The target is a TfoX/Sxy family protein from Hyphomicrobiales, or possibly one domain of it. Its site consists of loops and strands that mix methionines and aromatic rings with several lysines and arginines.

Target sequence: MIEDPRFTAIADLFVDDSRVSHGTMMASYGLKVGGKIFAMLVGGRLVVKLPKPRVDALVAAGLAERFDPGHGRPMKEWASLIGDEPDWAGLAREAIAFVGASPVGRGLG

The starting binder is an antibody Fv: VH: EVQLQQPGPVLVKPGPSVKISCKASGFTYNFDEIHWVKQSHGKSLEWIGLVFTKNGATYYNQQFKGKATLTVDTSSSTAYMDLNSLTSEDSAVYYCTRELILTQDDPVWGTGTTVTVSS VL: QIVLTQSPALMAASPGEKVTITCSVSSSVKGATFHWYQQKSETSPKPWIYGTSNLASGVPVRFSGSGSGTSYSLTISSMEAEDAATYYCQQELRYLRTFGGGTKLEIK

All structures and binding effects here are computed, and none is measured. Numbering runs sequentially along each chain, without an antibody scheme. Binder residues are marked heavy or light, and unmarked ones belong to the target.

The first step is heavy Y29W/K54Y. Heavy Tyr29 rests against Pro69, Arg73 and Met75, while heavy Lys54 touches Met26 and hydrogen-bonds to the Pro69 backbone. The design ranks about the same and is set aside. The tryptophan finds no lasting partner, but the new tyrosine reaches Val42, perhaps offsetting the losses.

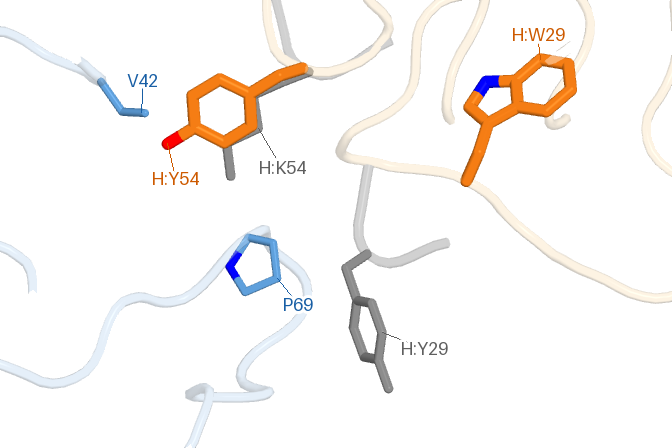
Heavy Y29W/K54Y near Val42 and Pro69, with the old binder overlaid on the new pose, old side chains gray, new ones orange and target residues blue. Dashes in these pictures mark polar contacts in a single prediction; the text goes by what most predictions agree on, which may be fewer bonds.

Next, heavy Y59F and light Y95L change two tyrosines that lie against Thr24. Predicted binding is essentially unchanged, so the starting design stays. The phenylalanine loses contact and the leucine only grazes Thr24, suggesting that neither tyrosine contributes much in this pose.

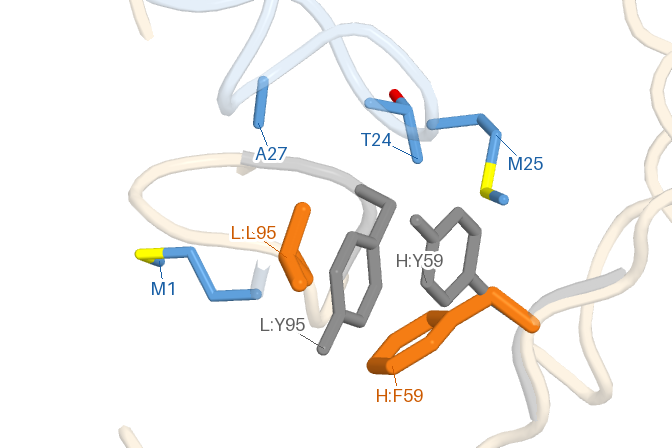
Heavy Y59F and light Y95L near Met1, Thr24, Met25 and Ala27, with the old binder overlaid on the new pose.

Heavy A57N comes with light N54Y/L55Y. Of the old residues, only light Asn54 reaches the target, brushing Arg106. The combination is predicted to bind better and becomes the best design so far. The pose shifts: light Tyr54 lies on Gly34, light Tyr55 meets Arg106, and heavy Asn57 skims Ala27. Flat rings suit both an exposed glycine and an arginine, though the credit cannot be divided among these edits.

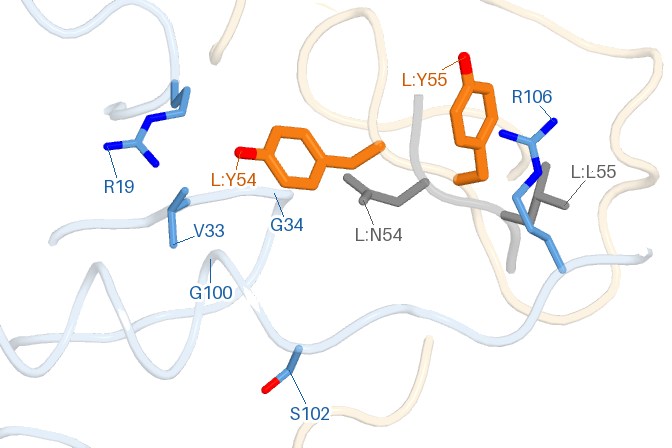
Light N54Y/L55Y with Arg19, Gly34 and Arg106.

Light Y54N/Y95K replaces the rings touching Gly34 and Thr24, respectively. The design ranks lower and is dropped. Both replacements keep those partners, while heavy Asp106 loses a salt bridge to Lys36. Asparagine may cover Gly34 less well, but the lysine could also be responsible.

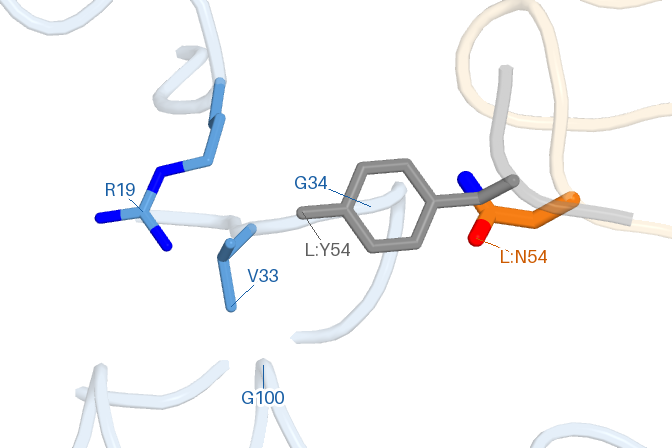
Light Y54N with Arg19, Val33 and Gly34.

In heavy Q104D with light Y95A, the outgoing glutamine touches Lys36 and Lys49 and bonds to Lys36 through its backbone, and the tyrosine touches Thr24. The ranking holds level, and neither edit is kept. The alanine still meets Thr24, and the aspartate pairs with Lys49. Salt bridges to Lys32 and Lys36 disappear elsewhere, possibly cancelling that gain.

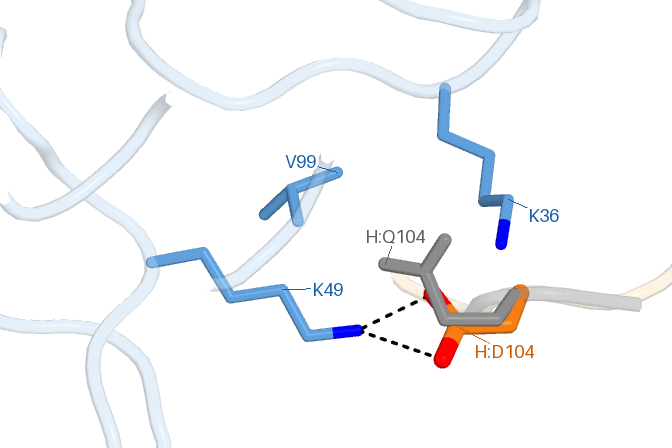
Heavy Q104D with Lys36, Lys49 and Val99.

The next step pairs heavy N55D, at a position without lasting contact, with light G31E, where the glycine just reaches Ser18. The modelled interface improves, and both edits are carried forward. Light Glu31 settles against Ser18, while heavy Asp55 remains free. Added negative charge may suit this basic site, although neither residue forms a salt bridge.

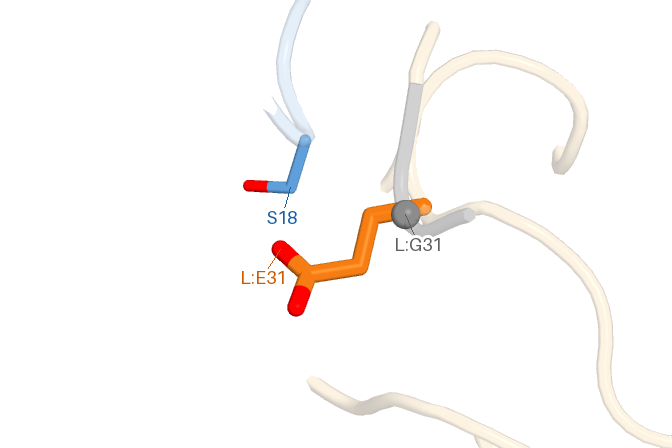
Light G31E beside Ser18.

Heavy Q104D is now combined with light Y54N/Y55L. The glutamine lies against Lys36 and Lys49, and the tyrosines against Gly34 and Arg106. This design is predicted to bind much more weakly and is discarded. The aspartate pairs with Lys36, but both light positions disengage, the pose shifts, and heavy Tyr29 leaves Pro69 and Met75. Since Q104D was tolerated earlier, the missing rings are the likelier cause.

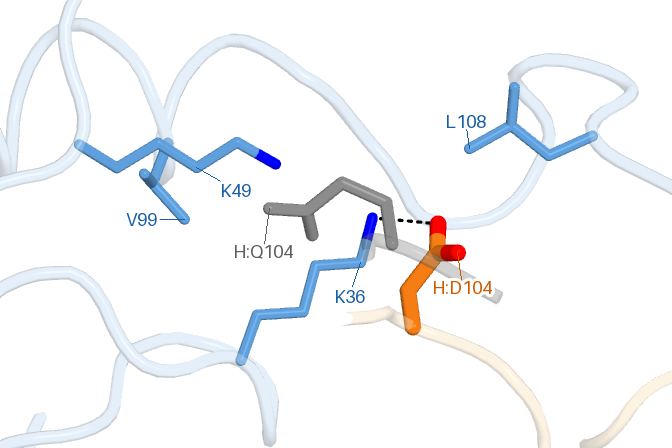
Heavy Q104D with Lys36, Lys49, Val99 and Leu108.

Light L93D/R94G alters a leucine with no regular partner and an arginine touching Met1. There is no clear change in rank, and the edits are left behind. Neither new residue engages the target, so the Met1 contact looks dispensable, or is balanced by new heavy-chain contacts with Lys36 and Arg73.

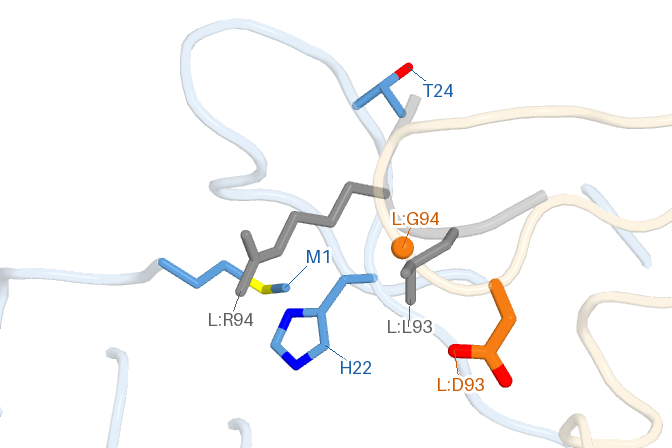
Light L93D/R94G near Met1, His22 and Thr24.

With heavy F27Q/Q104V, the phenylalanine has no stable contact to give up, while the glutamine meets Lys36 and Lys49. Predicted binding stays about level, and the best design so far stands. Heavy Gln27 is also unengaged, and the valine touches Lys36 alone. Heavy position 104 appears to accept varied chemistry.

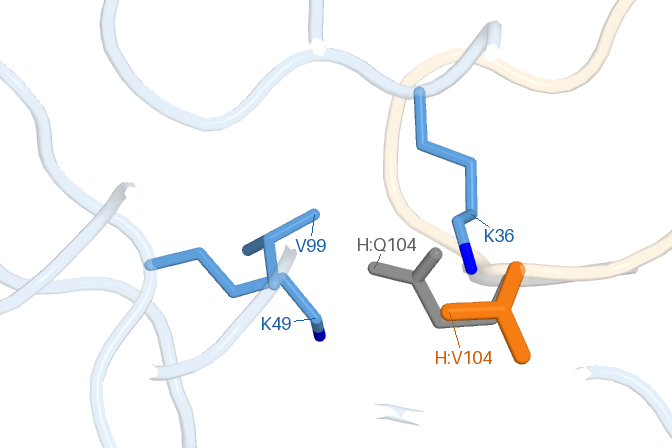
Heavy Q104V with Lys36, Lys49 and Val99.

Heavy Y29F/N57G is joined by light K30R. The tyrosine contacts Pro69, His71 and Met75, the asparagine brushes Met26, and the lysine touches Ser18 and hydrogen-bonds to the backbone of Phe14, Val15, Asp17 and Val20. The edits are predicted to destabilize the complex greatly and are rejected. Heavy Phe29 only grazes His71, the glycine loses contact, and the arginine misses Phe14 and Ser18. Lysine's compact ammonium group may fit this cluster of carbonyls better, though the heavy-chain losses could matter as much.

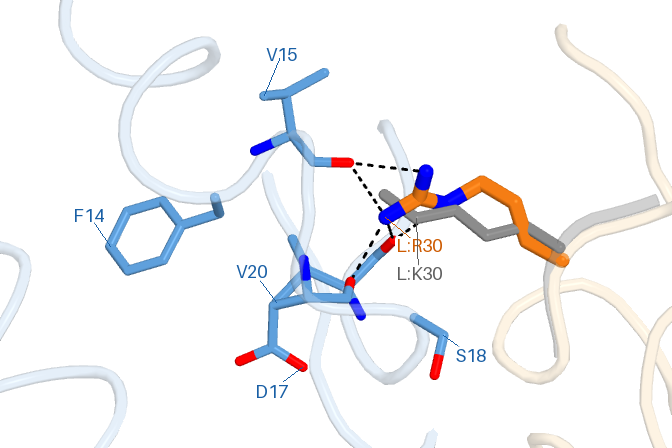
Light K30R with Phe14, Val15, Asp17, Ser18 and Val20.

Heavy Y59M and light Y50T replace one tyrosine lying on Met26 and another spanning Gly34 and Gly35. The modelled interface deteriorates, so both tyrosines stay. The methionine finds Met25, but the threonine hardly reaches the glycines, and light Glu92 loses its salt bridge to Lys32. A short side chain probably cannot cover this flat stretch.

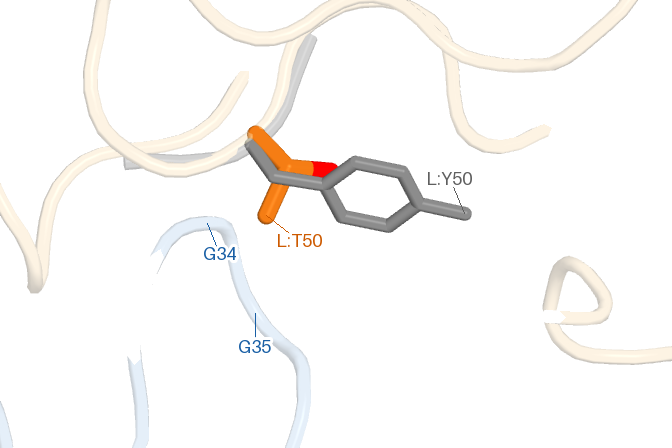
Light Y50T with Gly34 and Gly35.

In light Y54N/S57G/Y95R, the first tyrosine covers Gly34, the serine skims Gly105, and the second tyrosine grazes Thr24. The variant is predicted to bind worse and is not retained. The arginine reaches Met1 and Thr24, but the asparagine has only a faint hold on Gly34, as does the glycine on Gly105 and Arg106. Each design with Y54N has ranked lower, which suggests the ring matters, although that edit never appears alone.

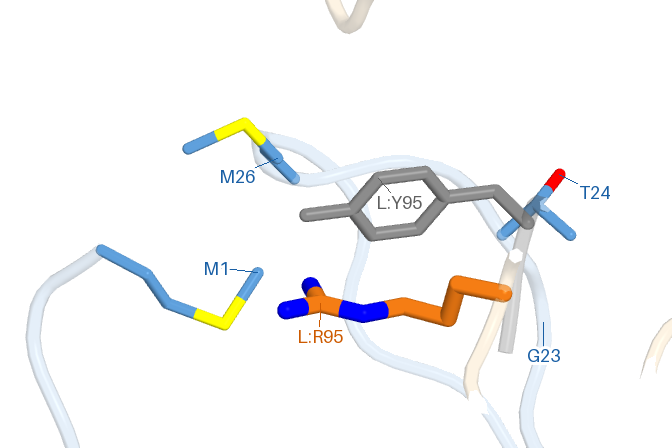
Light Y95R near Met1, Gly23, Thr24 and Met26, with the old binder overlaid on the new pose.

Heavy I101T and light Y50L change an isoleucine touching Met25 and Ile37 and the tyrosine over Gly34 and Gly35. The pair ranks lower and is abandoned. The threonine keeps only Ile37, and the leucine just brushes Gly34. Reduced nonpolar coverage at either place could explain this.

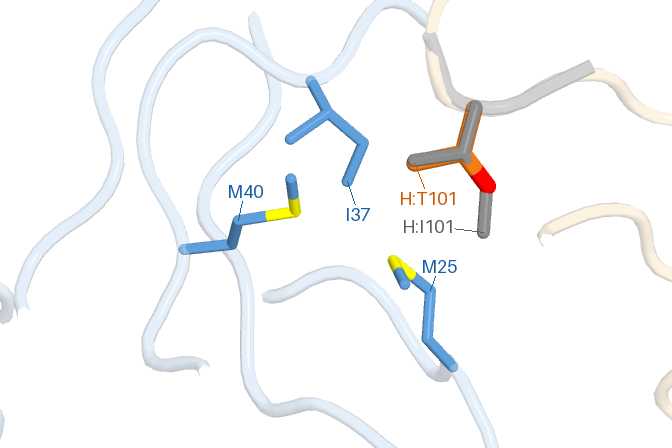
Heavy I101T with Met25, Ile37 and Met40.

The following step combines heavy E33Y, where the glutamate lies against Met25, with light R94Q, where the arginine touches Met1. It is predicted to bind more tightly and becomes the best design so far. Heavy Tyr33 covers Thr24 and Met25, the light Gln94 backbone bonds to His22, and heavy Glu99 gains a hydrogen bond to Thr24. A ring is plausibly a better neighbour for methionine than a charge is, but either edit may contribute.

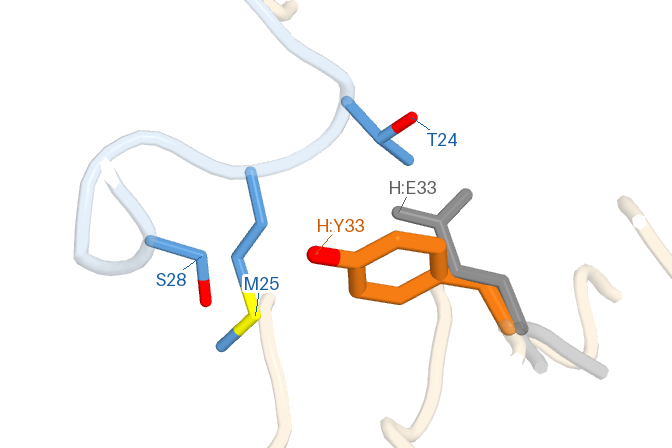
Heavy E33Y with Thr24, Met25 and Ser28.

Light K30D/E92F/Y95H involves the lysine held by the backbone between Phe14 and Val20, and two residues whose own backbones bond to His22. Light Tyr95 by now also contacts Thr24, Met25 and Met26. The design ranks far lower and is set aside. The pose shifts, the histidine disengages, and the aspartate and phenylalanine make only glancing contacts. Aspartate cannot donate lysine's hydrogen bonds and should repel carbonyl oxygens, which probably explains part of the decline.

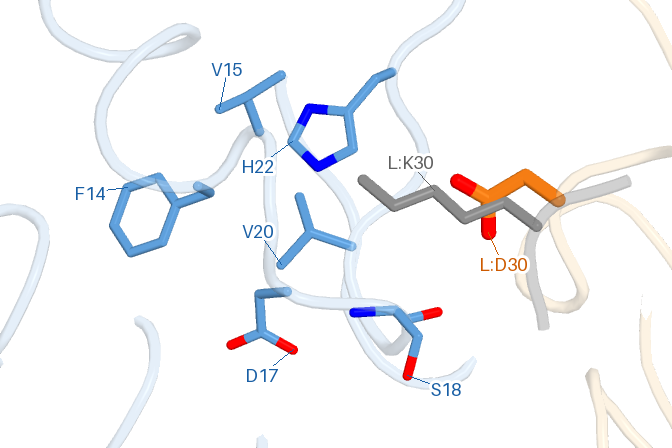
Light K30D with Phe14, Val15, Asp17, Val20 and His22.

Light Y55L/Y95A removes the ring against Arg106 and the ring lying along His22, Thr24, Met25 and Met26. The modelled interface deteriorates sharply, and the edits are discarded. The replacements scarcely reach Arg106 and Thr24, the pose moves, and heavy Tyr33 and heavy Glu99 lose contacts with Thr24. Y95A was tolerated earlier, so either light Tyr95 matters more now that it is better engaged, or Y55L accounts for most of the loss.

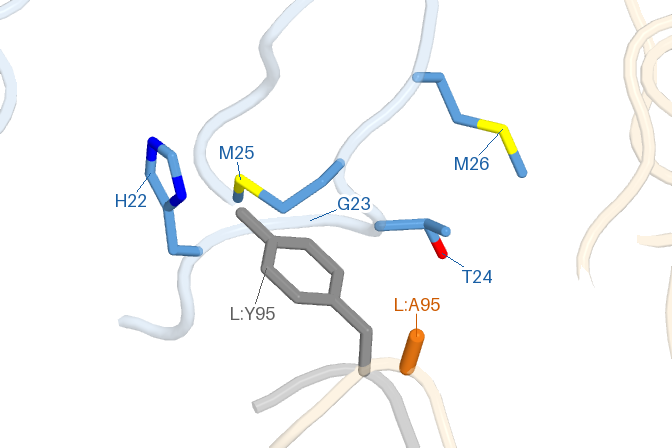
Light Y95A with His22, Thr24, Met25 and Met26.

The overall best design carries heavy E33Y/N55D/A57N and light G31E/N54Y/L55Y/R94Q. It ranks far higher than the start, and its interface is predicted with confidence.

Final sequence: VH: EVQLQQPGPVLVKPGPSVKISCKASGFTYNFDYIHWVKQSHGKSLEWIGLVFTKDGNTYYNQQFKGKATLTVDTSSSTAYMDLNSLTSEDSAVYYCTRELILTQDDPVWGTGTTVTVSS VL: QIVLTQSPALMAASPGEKVTITCSVSSSVKEATFHWYQQKSETSPKPWIYGTSYYASGVPVRFSGSGSGTSYSLTISSMEAEDAATYYCQQELQYLRTFGGGTKLEIK

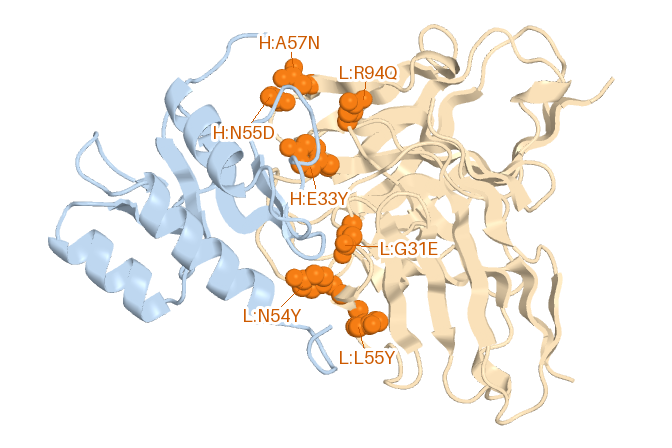
The final complex, with the target pale blue, the binder pale orange and side chains that differ from the start as orange spheres.

The predictions favor broad aromatic side chains on this target, although the evidence comes from combined edits. That means tyrosines at light 50 and 54 over the Gly34 and Gly35 stretch, at light 55 against Arg106, and at heavy 33 and light 95 around Thr24 and Met25. They also favor lysine at light 30, donating hydrogen bonds to the loop from Phe14 to Val20, and nonpolar isoleucine at heavy 101 beside Ile37.

In the final model, heavy Tyr29, heavy Phe31 and heavy Leu102 cover the hydrophobic patch around Phe67, Pro69 and Met75. Heavy Glu99 pairs with Lys32, and the backbones of the heavy and light CDR3 loops bond to Lys36 and His22, respectively. Heavy 104 and light 93 appear tolerant, and a new salt bridge from heavy 104 brings no evident gain. The changes to avoid, on these predictions, are shrinking the light-chain tyrosines once they are well engaged and replacing light Lys30, even with arginine.